The target is a bacterial DUF1330 domain-containing protein: MSAYLVGDITITDAEAYAEYAKLVPSIIEKHAGRYLVRGGNAEIREGDWEPDRMVVLEFPSKQAAIDFLEDPAYAPVAAIRHANAETRLVLVEGYE

The starting binder is a nanobody (VHH): EVQLVESGGGLVQPGRSLTLSCAASGFDIDDSINGWYRQAPGKQRELVAAIYKKVTFYADSVKGRFTISRDNAKNSIYLQMNSLRPEDTALYYCALYAIEEIDGVYSFSLYWGQGTQVTVSS

Structure prediction before any mutation:
């Protein structure tokens, strides 16, 4: 069953965040993940949620997404994002 | 071949300071992410501090007490540890995150030093 990492990222230092963005795709691919949404234009249709940079990653399983998040190679790359963006990130199982 | 040699660990009393050093060879630290990890007995290895270009990161438990720096001319990475606590007792590892292009494939390789022990005890 596929699983999804859904992120709402508010970038606080664009130049530094860009360095993170270069590094993370190879680690995502290592865990068989892929981008479904990567900063695409977002339009508010209902409610008062005002997302910034939206990211959606698809993984072949919840365990694959967890393995990505816990990969030692990801930790320092994630730290670049944490220092240079405010992130809301949720891992959710897909619908069959 | 990438090699990382740590030094500066030791036994110190609480409240004292230590400076850890990591001499890198085989890769230019200027083009890499450099980090310090630590692993206490019975715990998982955790990221303590990292530096990439002008960007630094610190774990919440060490903010304001630890400072990561590097000297590109000496290809060396440093961790200044002030106001040490017993909870900082761990094996500290230098890490180098190399970005390499091999046959058109962009890869991210992680190298570790052997570790240097820091013990904070009365």
């Amino acid at each position: 069953m596929s699983a999804y990492l859904v992120g709402d990222i508010t970038i606080t230092d664009a130049e530094a965040y860009a360095e993170y963005a270069k590094l993370v795709p190879s680690i995502i691919e290592k865990h068989a993940g892929r981008y479904l949404v990567r900063g695409g234009n977002a339009e508010i249709r209902e409610g008062d949620w005002e997302p910034d940079r939206m990211v959606v990653l698809e993984f072949p399983s919840k365990q694959a997404a967890i393995d990505f998040l816990e990969d030692p190679a990801y930790a320092p790359v994630a730290a670049i994002r944490h220092a240079n963006a405010e992130t809301r990130l949720v891992l959710v199982e897909g619908y069959e | 071949e990438v090699q990382l040699v740590e030094s500066g660990g030791g036994l110190v009393q609480p409240g004292r300071s230590l400076t850890l050093s990591c001499a890198a060879s085989g890769f230019d630290i200027d083009d890499s992410i450099n980090g310090w990890y630590r692993q206490a007995p019975g715990k998982q290895r955790e990221l303590v501090a990292a530096i990439y270009k002008k960007v630094t990161f610190y774990a919440d438990s060490v903010k304001g007490r630890f400072t990561i720096s590097r000297d590109n001319a000496k290809n060396s990475i440093y961790l200044q540890m002030n106001s040490l606590r017993p909870e900082d007792t761990a094996l500290y590892y230098c890490a180098l995150y190399a970005i390499e292009e091999i046959d058109g494939v962009y890869s991210f390789s992680l190298y570790w030093g052997q570790g240097t022990q820091v013990t904070v005890s009365s």

The site is helical. The target offers a nonpolar surface that includes A16, L23, I27, P72, A73, P76, V77, A79 and I80, alongside the charged E19 and K22 and the polar S26 and N84. Residues are numbered sequentially along each chain, not by an antibody scheme.

All structures and binding changes here are computed predictions, not measurements. Each step makes a mutation in the reference, the best binder so far, and only an improvement is carried forward.

Q: I99V: keep or toss, binding-wise?

A: Either, as predicted binding is unaffected, so the reference retains I99. This CDR3 residue rests against target L23, and valine, one carbon smaller, does too. The extra carbon appears dispensable.

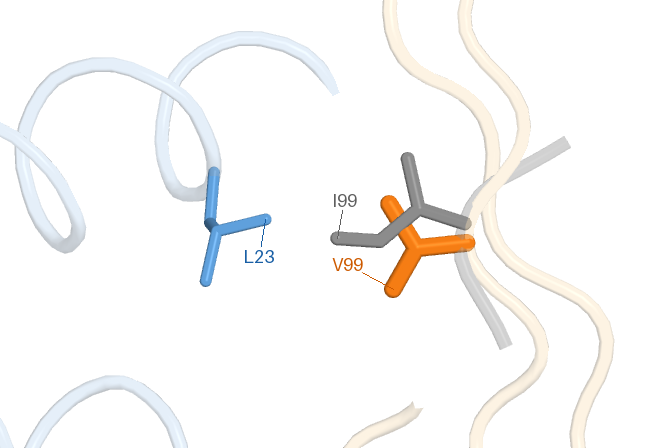
I99V beside target L23, with the old side chain in gray, the new one in orange and the target in blue. The close-ups each come from a single predicted structure, whose polar contacts are dashed; the text counts only contacts that most of the models share.

Q: Is D31P expected to enhance or reduce affinity?

A: It is expected to do neither, and D31 stays. Neither aspartate nor proline makes a lasting contact with the target from this CDR1 position, which may be why losing the charge and restricting the backbone matter so little.

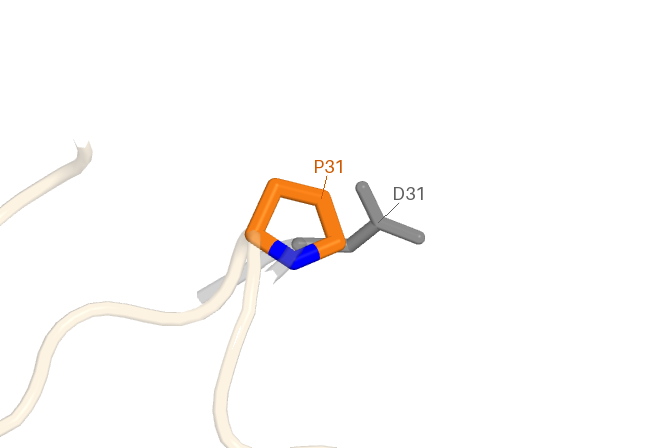
D31P, with no target residue near enough to be drawn.

Q: Does V55I bring about stronger binding than that of the reference?

A: No, modelled binding matches the reference, which keeps V55. In CDR2, valine touches target A16, while the longer isoleucine also reaches target E19 and I80. Additional contacts do not by themselves guarantee a better design.

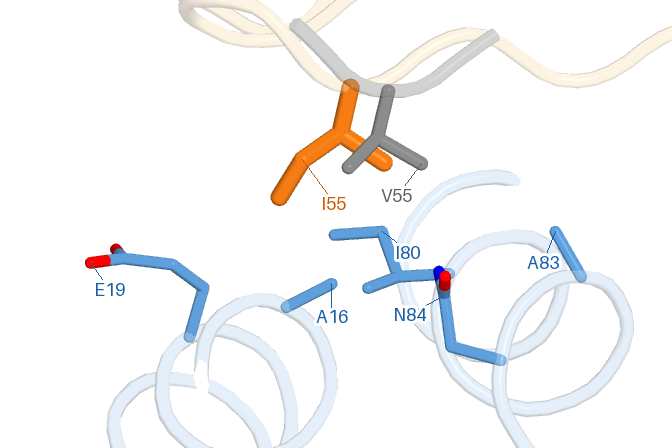
V55I with target A16, E19, I80, A83 and N84.

Q: F57H would impair recognition of the target. True?

A: Not true; predicted recognition stays steady, and F57 remains. Both rings lie against target A79 from CDR2, so a smaller, more polar ring seems to cover this alanine adequately.

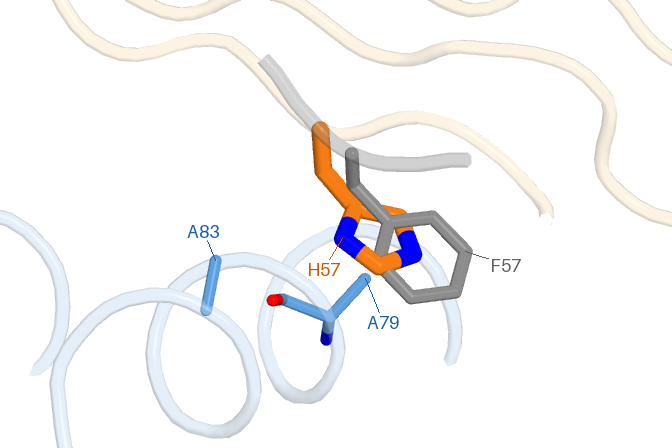
F57H with target A79 and A83.

Q: What is the likely effect of F108L?

A: A gain in binding is predicted, and this variant becomes the reference. In CDR3, phenylalanine contacts target I27 and V77, whereas leucine settles against target L23. Both are hydrophobic, so the benefit plausibly comes from shape, with a branched side chain fitting this helical surface better than a broad ring.

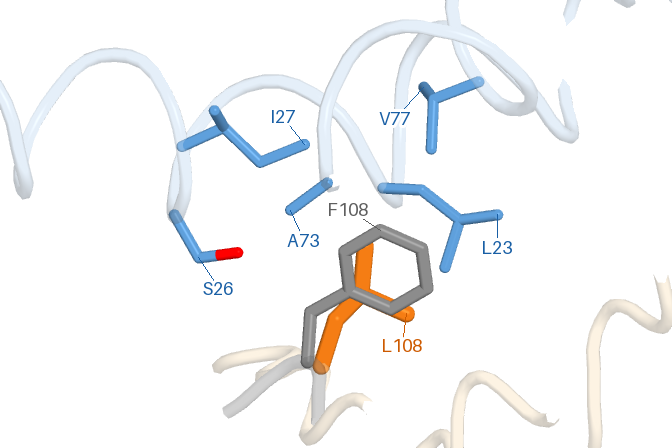
F108L with target L23, S26, I27, A73 and V77.

Q: V55Q: keep or toss?

A: Either; computed binding is about the same, and V55 stays. In the current reference, valine leans on target I80. Glutamine instead hydrogen-bonds to target N84. Elsewhere, binder F57 picks up target I80 and A83, and binder L110 meets target A73. The new interactions may only repay the lost valine contact and the cost of taking an amide out of water.

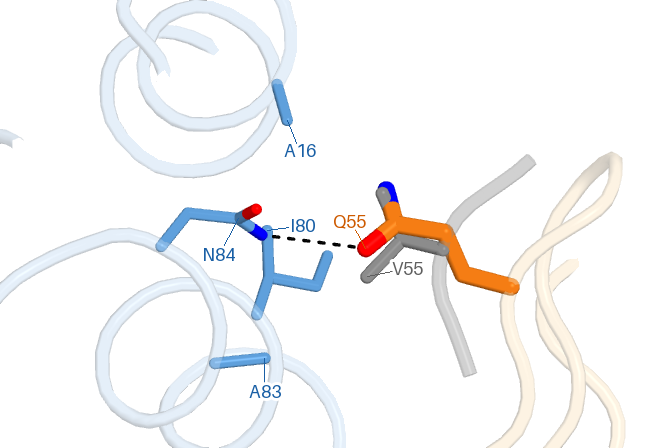
V55Q with target A16, I80, A83 and N84.

Q: Should I33F be expected to raise or lower affinity?

A: It is expected to lower it, so I33 is retained. This CDR1 isoleucine sits against target P76 in the reference. With phenylalanine, the binder cannot be placed reliably on the target. The ring may be too bulky for the space, but there are no trustworthy new contacts to confirm that.

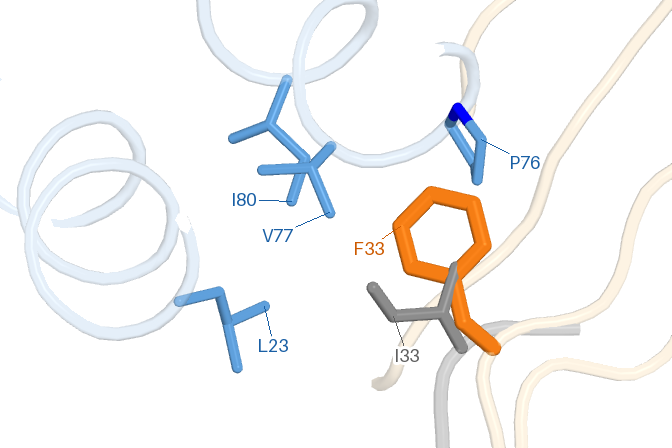
I33F with target L23, P76, V77 and I80.

Q: Does I99V, now alongside binder L108, give stronger binding than the reference?

A: No, predicted binding is level with the reference, and I99 stays again. Both side chains touch target L23. The variant loses the salt bridge between binder K53 and target E19 without an evident penalty, suggesting that this charge pair is not decisive here.

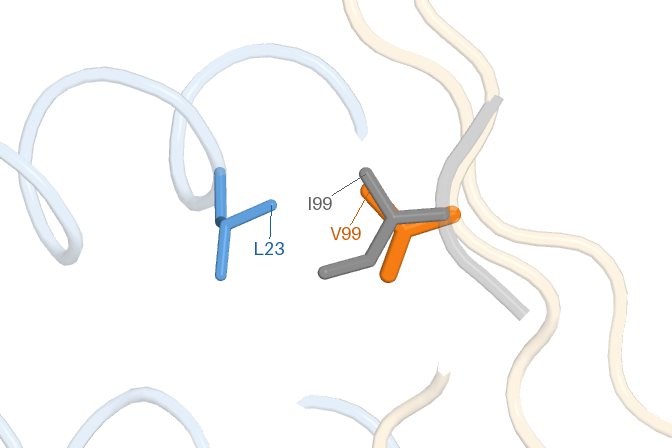
I99V next to target L23.

Q: Y106D would impair recognition of the target. True?

A: True, recognition is predicted to suffer, and the mutation is dropped. The CDR3 tyrosine lies against target K22. Aspartate might look like a natural partner for lysine, yet the variant has no dependable modelled arrangement. One reading is that the ring covers the lysine's hydrocarbon stem, which a short, charged side chain cannot do.

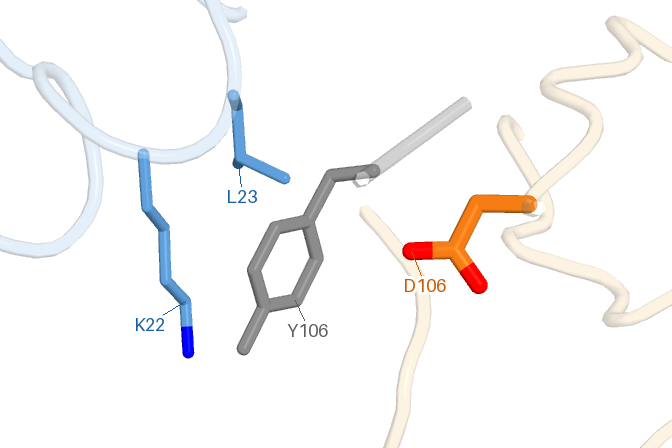
Y106D laid onto the reference's pose, with target K22 and L23.

Q: What is Y106F likely to do?

A: No real change in binding is predicted, so Y106 remains. Phenylalanine preserves the contact with target K22 while lacking the hydroxyl group. This supports the idea that the ring is the useful part of the tyrosine.

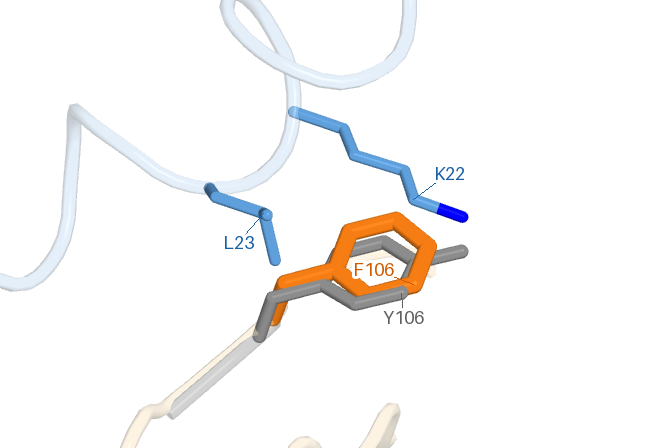
Y106F with target K22 and L23.

Q: S109D: keep or toss, as far as binding goes?

A: Either, since modelled binding is unaffected; the reference keeps S109. Neither serine nor aspartate engages the target steadily from this CDR3 position, so the charge probably stays in water. Binder Y97 gains a packing contact with target P72, to no apparent benefit.

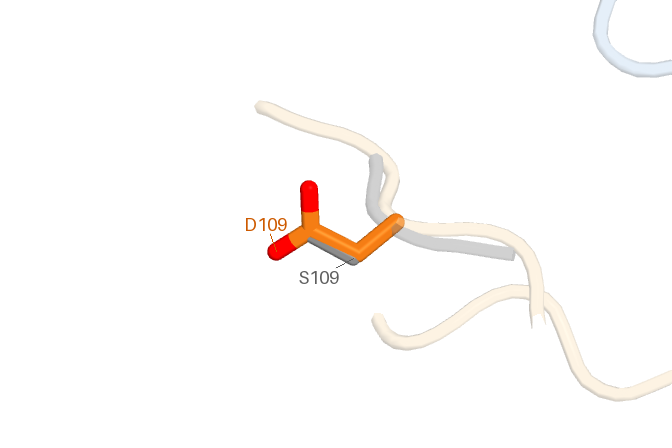
S109D, with no target residue within drawing distance.

Q: Is A50W expected to be affinity-enhancing or affinity-reducing?

A: It is expected to be reducing, and A50 stays. The small CDR2 alanine touches target P76, and tryptophan extends that to target A79 and I80. Binder Y97 also gains packing against target P72. These contacts do not explain the loss, although accommodating so large a ring could strain the surrounding fit.

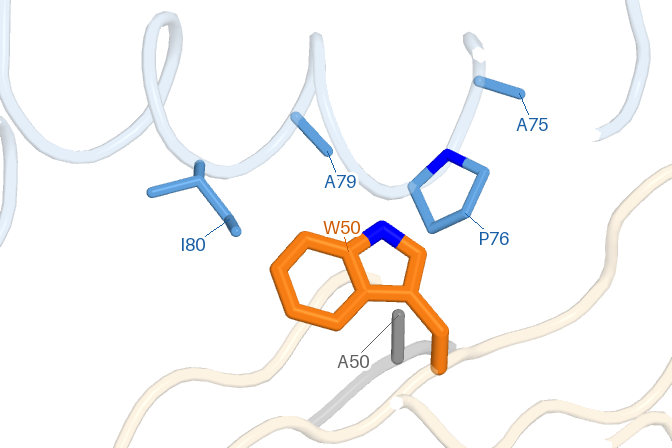
A50W with target A75, P76, A79 and I80.

Q: Does Y106E make binding stronger than in the reference?

A: No, predicted binding weakens greatly, and Y106 is kept. Tyrosine rests on target K22, whereas the glutamate variant yields no credible docked structure. Both acids fare badly where phenylalanine is tolerated, so an opposite charge, even with longer reach, seems a poor substitute for a ring against this lysine.

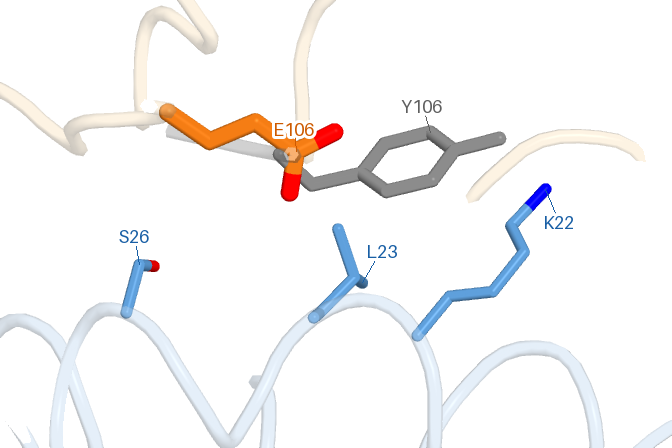
Y106E laid onto the reference's pose, with target K22, L23 and S26.

Q: Y97I would impair recognition of the target. True?

A: Not true; predicted recognition improves greatly, and the variant becomes the reference. In CDR3, tyrosine contacts target A73 and P76 and hydrogen-bonds to the backbone of target P72. Isoleucine gives up that bond but keeps the nonpolar contacts, while binder L110 and framework W112 now close onto target P72. A more compact side chain may let these neighbors approach, outweighing the lost hydrogen bond.

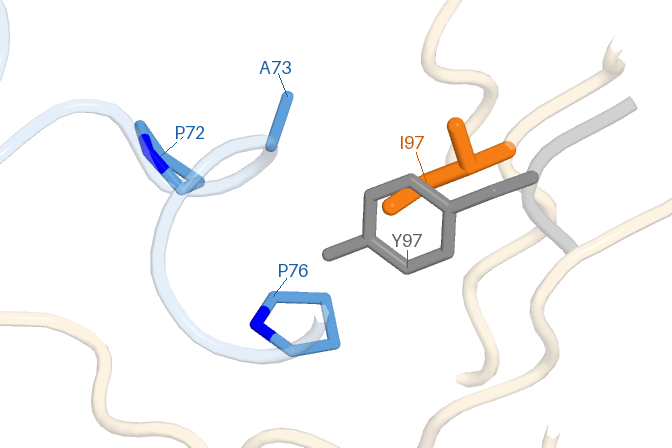
Y97I with target P72, A73 and P76.

Q: What is the likely effect of V55F?

A: A gain in binding is predicted, so F55 joins L108 and I97 in the reference. By now valine has no consistent contact with the target, while phenylalanine spans target A16, E19 and I80. Isoleucine reaches those same residues in the earlier step without a gain, so reach alone is not the explanation. The flat ring may fit more closely, or the intervening mutations may have changed what this position can offer.

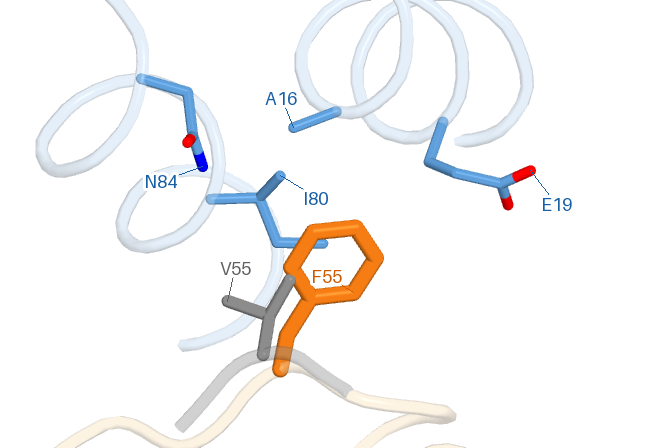
V55F with target A16, E19, I80 and N84.

Q: Y52L: keep or toss, binding-wise?

A: Toss, because computed binding worsens. The CDR2 tyrosine hydrogen-bonds to target E19 and nestles among target E19, L23 and I80. Leucine retains only the packing against E19, and the backbone hydrogen bond between binder L108 and target S26 also disappears. Tyrosine seems to suit this mixed polar and nonpolar patch, though the step cannot separate the value of its hydroxyl from that of its ring.

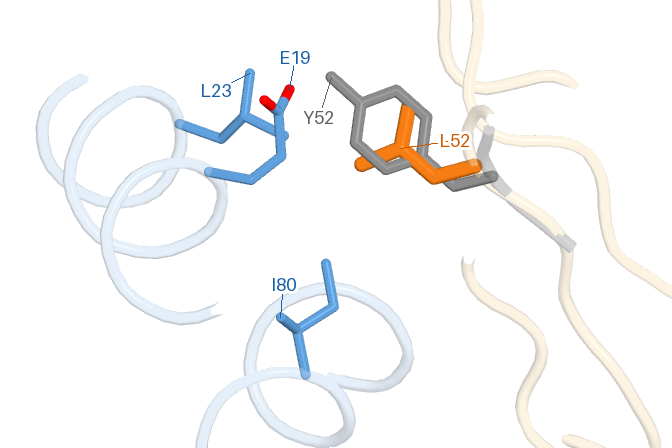
Y52L with target E19, L23 and I80.

The best design overall carries V55F, Y97I and F108L. It is predicted to bind far better than the starting nanobody, and its interface is modelled with confidence.

Its sequence is: EVQLVESGGGLVQPGRSLTLSCAASGFDIDDSINGWYRQAPGKQRELVAAIYKKFTFYADSVKGRFTISRDNAKNSIYLQMNSLRPEDTALYYCALIAIEEIDGVYSLSLYWGQGTQVTVSS

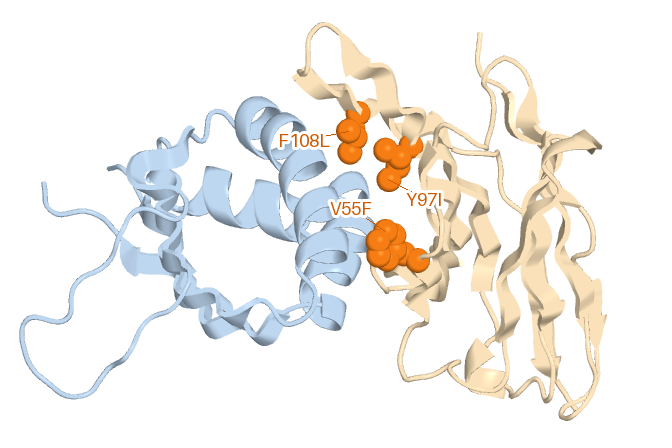
The whole final complex, with the target in pale blue, the binder in pale orange and the side chains that differ from the start as orange spheres.

Against this target, the predictions favor hydrophobic side chains sized to each part of the helical surface. In the binder's CDR3, that means branched aliphatic residues in place of two rings: I97 on target A73 and P76, and L108 on target L23 and I27. Around them, binder L110 and W112 cover target P72, framework Y37 hydrogen-bonds to that proline's backbone, and framework L47 meets target A75 and P76.

Rings are favored elsewhere. Binder F55 covers target A16, E19 and I80, binder Y52 combines nonpolar contact with a hydrogen bond to target E19, and either tyrosine or phenylalanine at binder position 106 serves against target K22. The binder has some latitude at position 99 (isoleucine or valine) and position 57 (phenylalanine or histidine), and it tolerates the mutations tried at 31 and 109, which lack stable target contacts.

The predictions argue against large rings at binder positions 33 and 50, where smaller side chains already meet target P76, against an acid at 106 despite the nearby lysine, and against trading the tyrosine at 52 for leucine.